Side-chain changes in a minibinder against an AAA family ATPase

The target was an AAA family ATPase from the Microgenomates group.

Target sequence: MIYVLFGPPGVGKTYIGGLVAKSKGWHFFDADTIYLNDDELRYLLSSGKYDQGVRDKFVNKLTLTVEYMLGKYHGKDLIIAEAFTKEKNRVEFMKYFDDQVSYIMIHASRDLALERIIARMKKENHVVDQDIFEFIWDEFETPEIPHKILRNIDKTDGEIYEEFNNLLE

Starting binder sequence: SNMTEEEVKEELKKYLEENPEPKVKDVEKILQKALESGLDVSRVSLSVLWEVDDEKQVQKVISIVARFKERYE

In silico complex, binder last:
């Protein structure tokens, strides 16, 4: 099974994905690492040219990466942290894997998400690009694809893990 | 004429062993041979990459394969 934790920036996709994968012995992949190894995608993001064509290119690379991991780590479930901002890409990704995908939206308010990103970037001596943050939040389409919701508001790691397990039932 | 899946795999594997920083044009030449031979470019490439230990090299090759497929699919 491929579990996709999706949602806009700052809701906790990567943190929750890592937490769950470690506890279950699943393989975790943070899709943002794709940008670290693709100069063209990184340029398009930074230049403000991040449109549906760029999203399609990113998701095509994600699809191949997930297929690679399914072969490399067969016998383990995968947990993927990826925004999946547009419904088109969610539908296409699920169809490619013959509905082996389970979508879980990680939810927090925009204000809380921004607060979390600012705090994290401050710790790393980086400046938050709030314009990119707001752009992605504004572009994020309400999911129509079958999905579950995990609310990441005022919860401990144990509460998050228990809620995640309850969603699998 | 046409190359077998094993011949393409061996060529790609040898290239990656000799070139820690693979070049787009070099990899694309190998992928083009696979395409012209009627092989599934993605599957041939992934089967080689499952044997590669350098994750940075793996990600670079995946990026090249994804871009190649966009032009020819």
């Amino acid at each position: 099974m491929i579990y996709v934790l999706f949602g806009p920036p700052g809701v906790g996709k990567t943190y929750i994905g890592g937490l769950v994968a470690k506890s279950k012995g699943w393989h975790f992949f943070d899709a943002d690492t794709i940008y670290l190894n693709d100069d063209e995608l990184r340029y398009l993001l930074s230049s403000g040219k991040y449109d549906q064509g760029v999203r399609d290119k990113f998701v095509n690379k994600l699809t191949l990466t997930v297929e690679y991991m399914l072969g490399k780590y067969h016998g383990k479930d995968l947990i993927i942290a990826e925004a999946f901002t547009k419904e088109k890409n969610r539908v296409e990704f699920m169809k490619y894997f013959d509905d082996q995908v389970s979508y879980i939206m990680i939810h927090a308010s925009r204000d809380l998400a921004l607060e979390r990103i600012i705090a994290r970037m401050k710790k790393e001596n980086h400046v938050v690009d709030q314009d990119i943050f707001e752009f992605i939040w504004d572009e994020f389409e309400t999911p129509e694809i079958p999905h579950k919701i995990l609310r990441n508001i005022d919860k401990t790691d144990g509460e998050i893990y228990e809620e995640f397990n309850n969603l699998l039932e | 004429s046409n190359m077998t899946e094993e011949e393409v795999k061996e060529e790609l594997k040898k290239y990656l062993e000799e070139n820690p920083e693979p070049k787009v044009k070099d990899v694309e030449k190998i992928l083009q041979k696979a395409l012209e031979s009627g092989l599934d470019v993605s599957r041939v490439s992934l089967s080689v990459l499952w044997e590669v230990d350098d994750e940075k090299q793996v990600q670079k090759v995946i990026s090249i394969v994804a871009r190649f497929k966009e032009r020819y699919e």

Every structure and every effect on binding described here was computed, and none was measured in an experiment.

The first candidate carried two changes to the binder, K9→I and V58→A, and was predicted to bind more tightly than the starting design. Position 9, in helix 1, had no lasting contact with the target as either residue. At position 58, in helix 4, alanine rested against the target's Y68 just as valine had. The binder's L46 and I62 now reached target L64, and I62 also met target T65, while contacts with target N37 and D38 were lost. The smaller side chain may have let the helices settle closer, although neither change was tested alone. Both were kept.

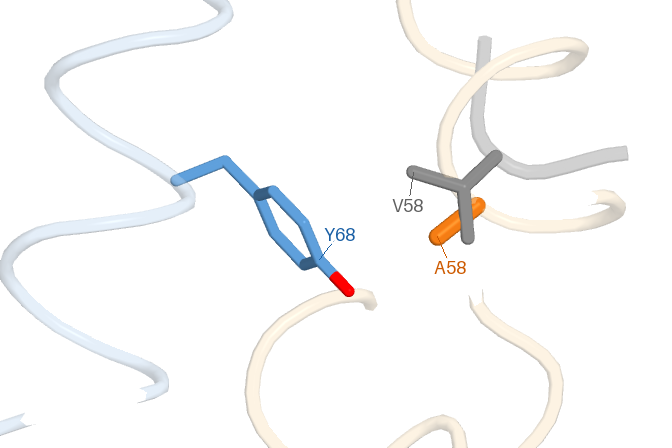
V58→A beside target Y68, with the old side chain in gray, the new one in orange and the target's residues in blue. These views use one predicted model apiece and draw its polar contacts as dashes; the text follows the consensus of the predictions, so the two can differ.

Q59→F, in helix 4, ranked far worse than the best design so far. The glutamine had only grazed the target's F29, T33, N37 and M69. With phenylalanine the binder could not be placed reliably, so its new contacts were unknown. A rigid aromatic ring may have been too bulky for this spot.

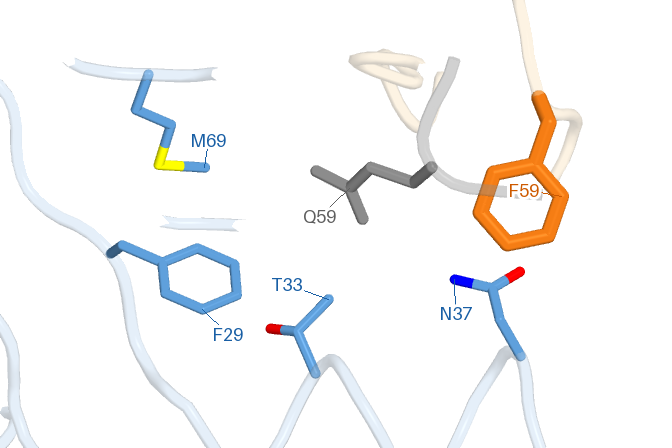
Q59→F laid onto the earlier design's pose, near target F29, T33, N37 and M69.

Predicted affinity was also much lower for a candidate combining Q59→V and V65→K, and its position on the target was uncertain. The binder's V65, in helix 4, had lain against target L64. Lysine would bring a charge to that nonpolar contact, a plausible cost that could not be separated from the loss of the glutamine.

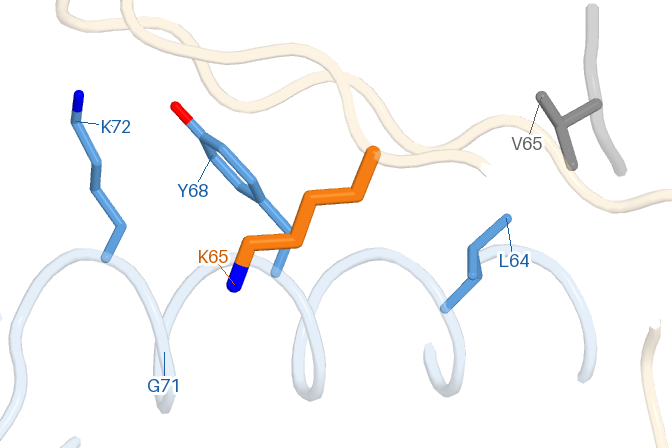
V65→K superimposed on the earlier pose, with target L64, Y68, G71 and K72.

The next candidate joined S42→T in helix 3 with A58→V and A66→V in helix 4, and it ranked far worse. Beforehand, binder S42 had brushed target L64, while the two alanines had sat against target Y68 and K61, respectively. No dependable arrangement emerged afterward. Two branched side chains in place of methyl groups may have crowded the interface, though the starting design had accommodated valine at 58.

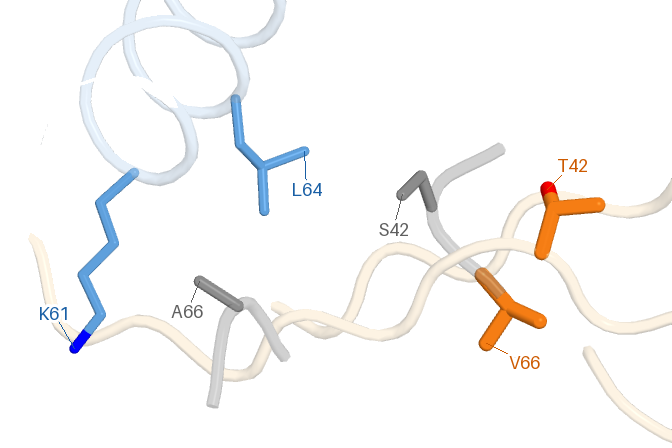
S42→T and A66→V laid onto the earlier pose, beside target K61 and L64.

Together, S42→T, D53→E and R67→K left predicted affinity about the same. Threonine 42 only skimmed the target's L64 and E67, and loop position 53 stayed at the fringe of target K72. In helix 4, lysine 67 preserved the salt bridge that arginine had made with target E40. Each change conserved the character of the side chain, which probably explained the small effect. None was carried forward.

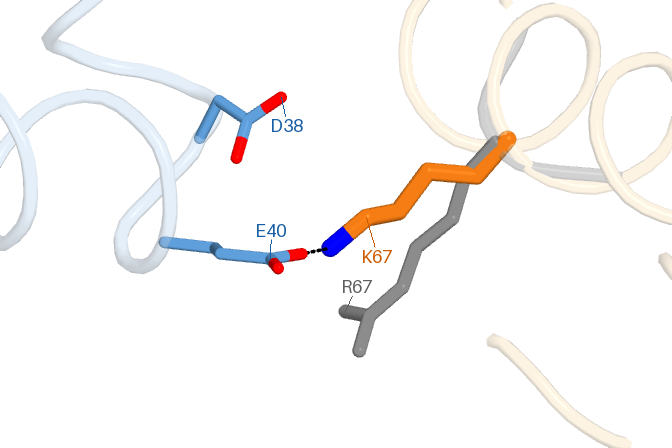
R67→K near target D38 and E40.

A candidate with S42→T, Q57→M and R67→E was predicted to bind more tightly. Threonine 42 again made only glancing contact, and binder position 57, in helix 4, had no steady partner before or after. The charge reversal at binder position 67 exchanged the salt bridge to target E40 for one to target K61, against which the glutamate also packed. This pairing may have outweighed the nearby negative charge of target D38 and the loss of binder S63's contacts with target N37. All three changes were retained, their separate shares unresolved.

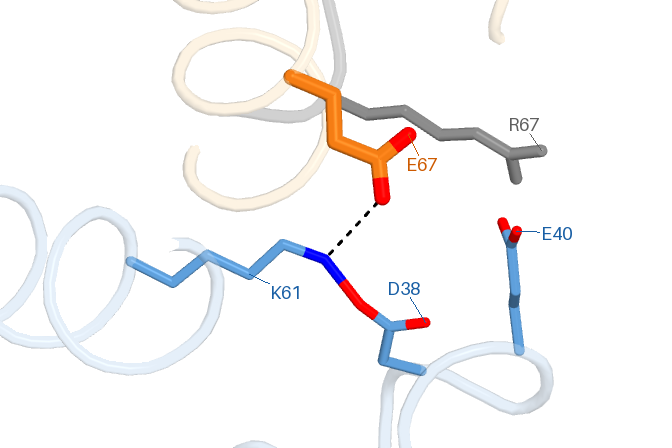
R67→E among target D38, E40 and K61.

Changing that new glutamate alone, E67→Y, lowered predicted affinity. Tyrosine lay against the target's D38 and K61 and formed a hydrogen bond to D38, and binder E70 gained a salt bridge to target K57. The neutral ring could not keep the salt bridge to K61, however, which suggested that this charge pair was worth more than the added contacts.

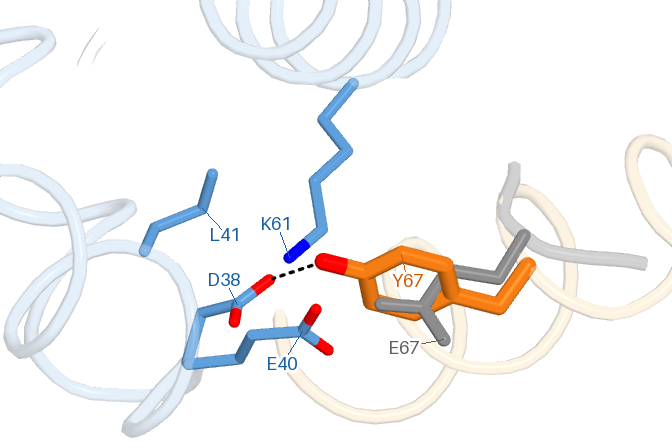
E67→Y with target D38, E40, L41 and K61.

With W50→L, in helix 3, the binder was predicted to bind more weakly. Tryptophan had covered the target's Y68, G71 and K72 and donated a hydrogen bond to the backbone of Y68. Leucine, smaller and without a side-chain donor, kept G71 and K72 but lost both links to Y68. Binder L46 and V65 also came away from target L64. A new backbone hydrogen bond and a salt bridge from binder D53, both to target K72, apparently did not compensate.

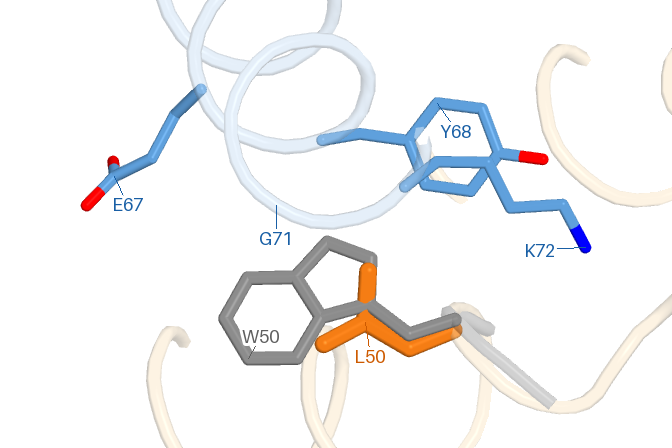
W50→L beside target E67, Y68, G71 and K72.

The combination of W50→Q, A66→L and E70→D ranked worse than the best design so far. Glutamine 50 scarcely reached target K72, and the shorter aspartate at 70, in helix 4, lost contact with target K57. Leucine 66 spread from target K61 onto N60 and L64, while binder L46 parted from target L64 and Y68. Looser packing along helix 3 was a likely cost, but no single change could be blamed.

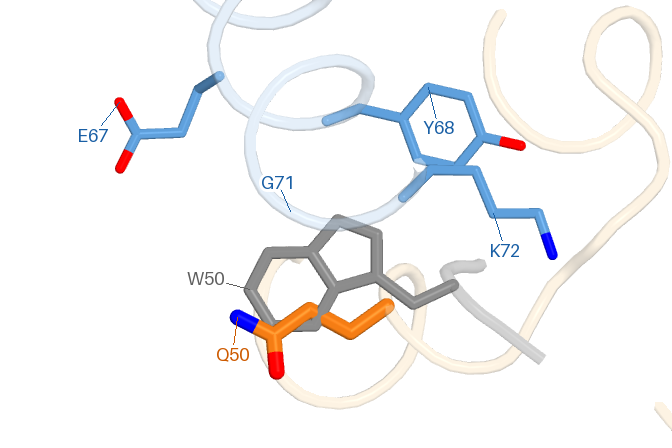
W50→Q near target E67, Y68, G71 and K72.

Q59→F was tried again on the best design so far, and predicted affinity was much lower. In this background the glutamine had formed a hydrogen bond with target N37, which a phenylalanine side chain cannot make. Once more the complex could not be modelled with confidence. Because the same had happened when the glutamine made only slight contact, the ring's bulk seemed a better explanation than the missing bond alone.

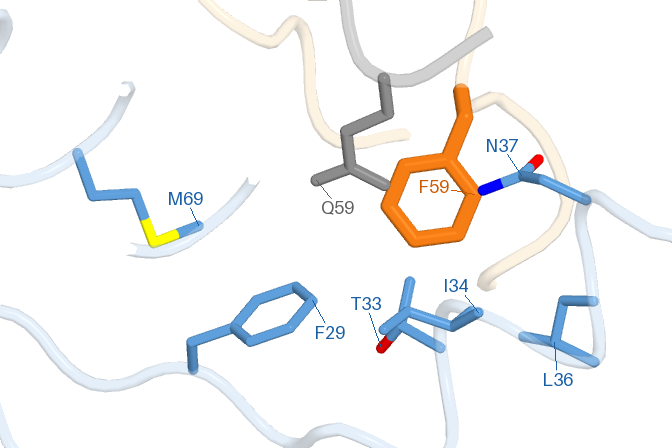
Q59→F overlaid on the earlier pose, among target F29, T33, I34, L36, N37 and M69.

The single change S63→N, in helix 4, raised predicted affinity. Serine had formed a hydrogen bond with target K61. Asparagine packed against that lysine and made hydrogen bonds to the backbone of target I34 and N37, probably helped by its longer reach and an amide able to engage several partners. Nearby, binder Q59 and K60 settled against target N37, and Q59 gained a hydrogen bond to target T65. This candidate became the best design so far.

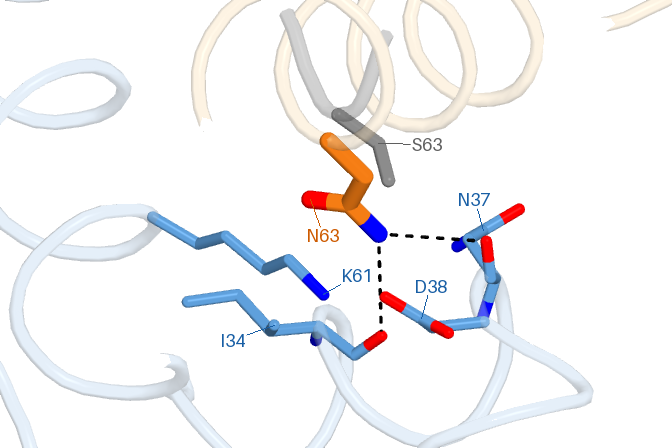
S63→N with target I34, N37, D38 and K61.

One helical turn along, A66→Y ranked far worse. Alanine had touched only target K61, whereas tyrosine extended to K57 and N60 as well. Yet binder N63 and E67 lost their packing against target K61, and binder I62 left target T65. The ring seemed to prop the helices apart, gaining contacts for itself at its neighbors' expense.

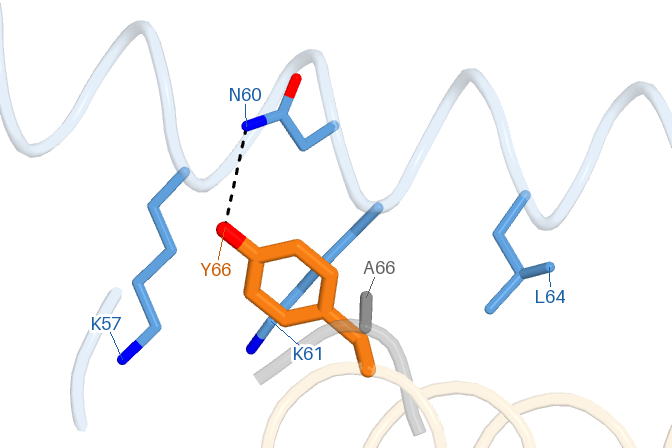
A66→Y beside target K57, N60, K61 and L64.

A candidate bearing K56→S, Q59→L and I62→F, all in helix 4, was predicted to bind much more weakly. Binder K56 had been marginal to the interface, but Q59 had engaged target N37 and T65, and I62 had nestled among target L64, T65 and Y68. No trustworthy placement was found for the candidate. Removing a polar link while enlarging a closely surrounded side chain may have spoiled the fit.

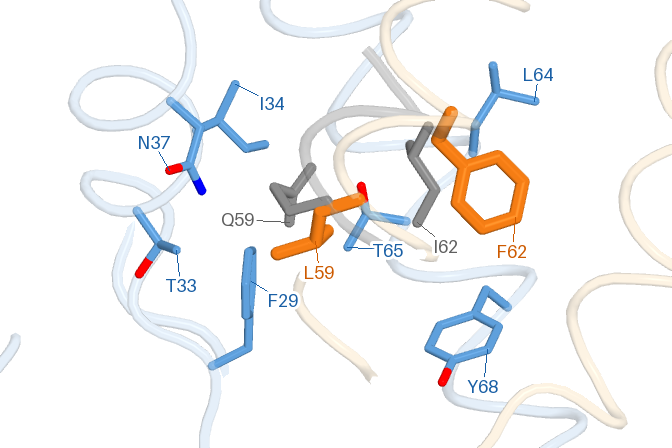
Q59→L and I62→F laid onto the earlier pose, with target residues including N37, L64, T65 and Y68.

Pairing Q59→I with K60→H gave lower predicted affinity. Isoleucine found nonpolar contact with target F29 and T65 but gave up glutamine's hydrogen bond to T65. Neither new residue held on to target N37, and binder N63 lost its bond to that residue's backbone. Although binder E55 gained a hydrogen bond to target H27, the weakened network around N37 probably mattered more.

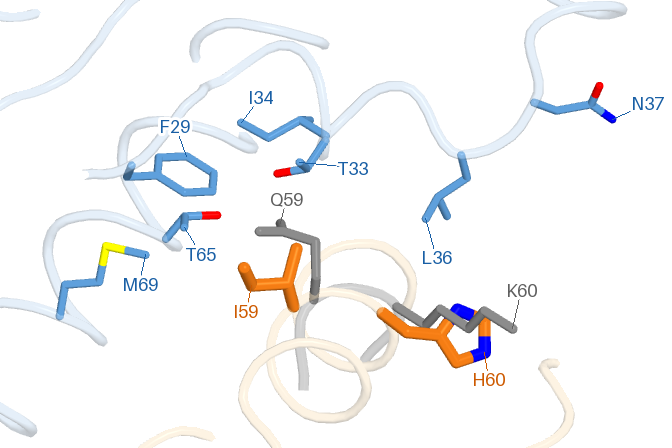
Q59→I and K60→H near target residues including F29, N37 and T65.

On its own, W50→Q ranked worse. Glutamine touched target G71 and formed hydrogen bonds with target K72, which also gained a salt bridge from binder D53. As with leucine, both the packing and the hydrogen bond to target Y68 disappeared. That a polar and a nonpolar replacement shared this loss suggested that the site favored the indole's combination of a broad face and a donor.

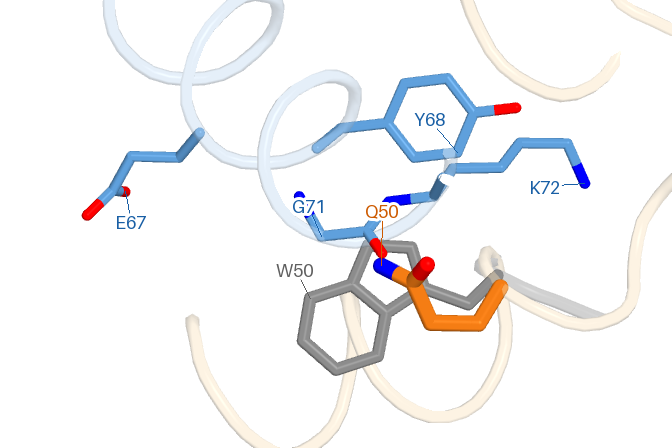
W50→Q with target E67, Y68, G71 and K72.

Reversing the binder's charge with E67→K made predicted affinity much lower. Lysine formed salt bridges with target D38 and E40, where glutamate had faced like charges, but it now set a positive charge beside target K61. Binder N63 lost its packing on that lysine, binder K60 left target N37, and binder E70 lost its salt bridge to target K57. Together with the tyrosine result, this pointed to K61 as the more valuable partner.

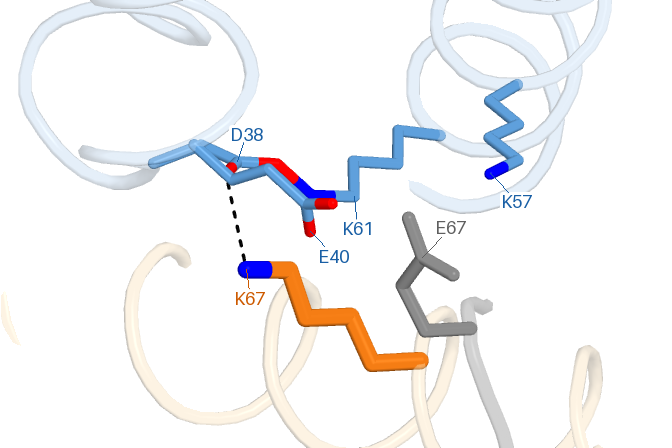
E67→K among target D38, E40, K57 and K61.

I62→F, made alone, ranked far worse and left the binding arrangement uncertain. Isoleucine had fitted against target L64, T65 and Y68, where a longer, flat ring presumably lacked room. This change was thus enough for a large predicted loss without the two that had accompanied it earlier.

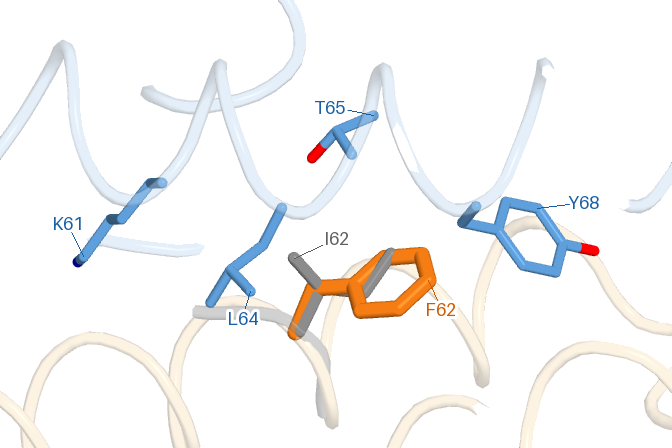
I62→F superimposed on the earlier pose, beside target K61, L64, T65 and Y68.

The candidate with L46→Y, in helix 3, was predicted to bind much more weakly. Leucine had rested on the target's L64, E67 and Y68. Tyrosine kept the latter two and added hydrogen bonds to target E67 and the backbone of L64, but no longer packed against L64. Binder V65 also lost target L64, and binder A58 lost target Y68. The new polar bonds seemed a poor exchange for close nonpolar packing.

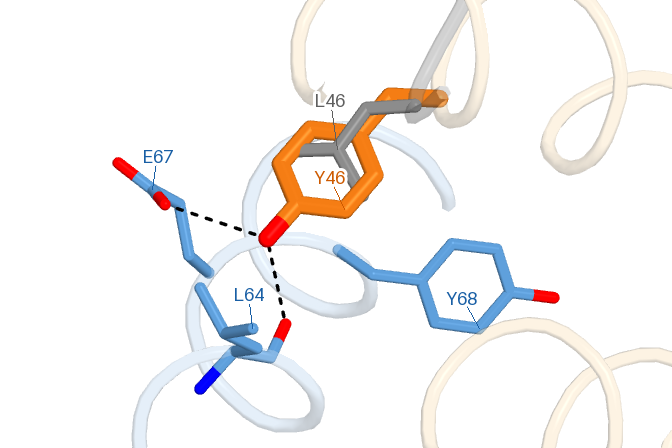
L46→Y with target L64, E67 and Y68.

The best design overall was the candidate that introduced S63→N, which also carried K9→I, S42→T, Q57→M, V58→A and R67→E. It ranked far better than the starting design, and its interface was predicted with confidence.

Final binder sequence: SNMTEEEVIEELKKYLEENPEPKVKDVEKILQKALESGLDVTRVSLSVLWEVDDEKMAQKVINIVAEFKERYE

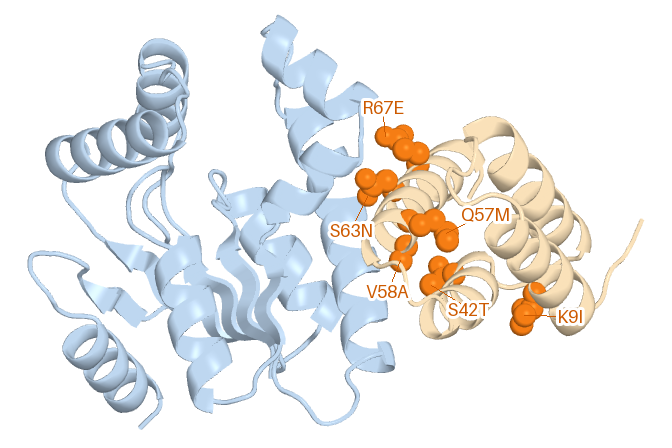
The whole final complex, with the target in pale blue, the binder in pale orange and the side chains that differ from the start as orange spheres.

Against this target, the predictions favored a close nonpolar fit around its L64, T65 and Y68. The binder supplied this through aliphatic side chains at L46, L49, I62 and V65, with W50 covering target Y68, G71 and K72 and bonding to the backbone. Alanine suited binder positions 58 and 66, though the evidence at 58 came only from combined changes. Beside this core, the predictions favored amides at binder Q59 and N63, directed toward target I34, N37 and T65, and glutamates at binder 67 and 70, paired with target K61 and K57, although position 70 was never tested alone.

The predictions disfavored aromatic rings at binder positions 46, 59, 62 and 66, smaller replacements for W50, and giving up the negative charge at 67. Extra hydrogen bonds or salt bridges did not make up for the loss in candidates that loosened the packing around the target's K61, L64 and Y68.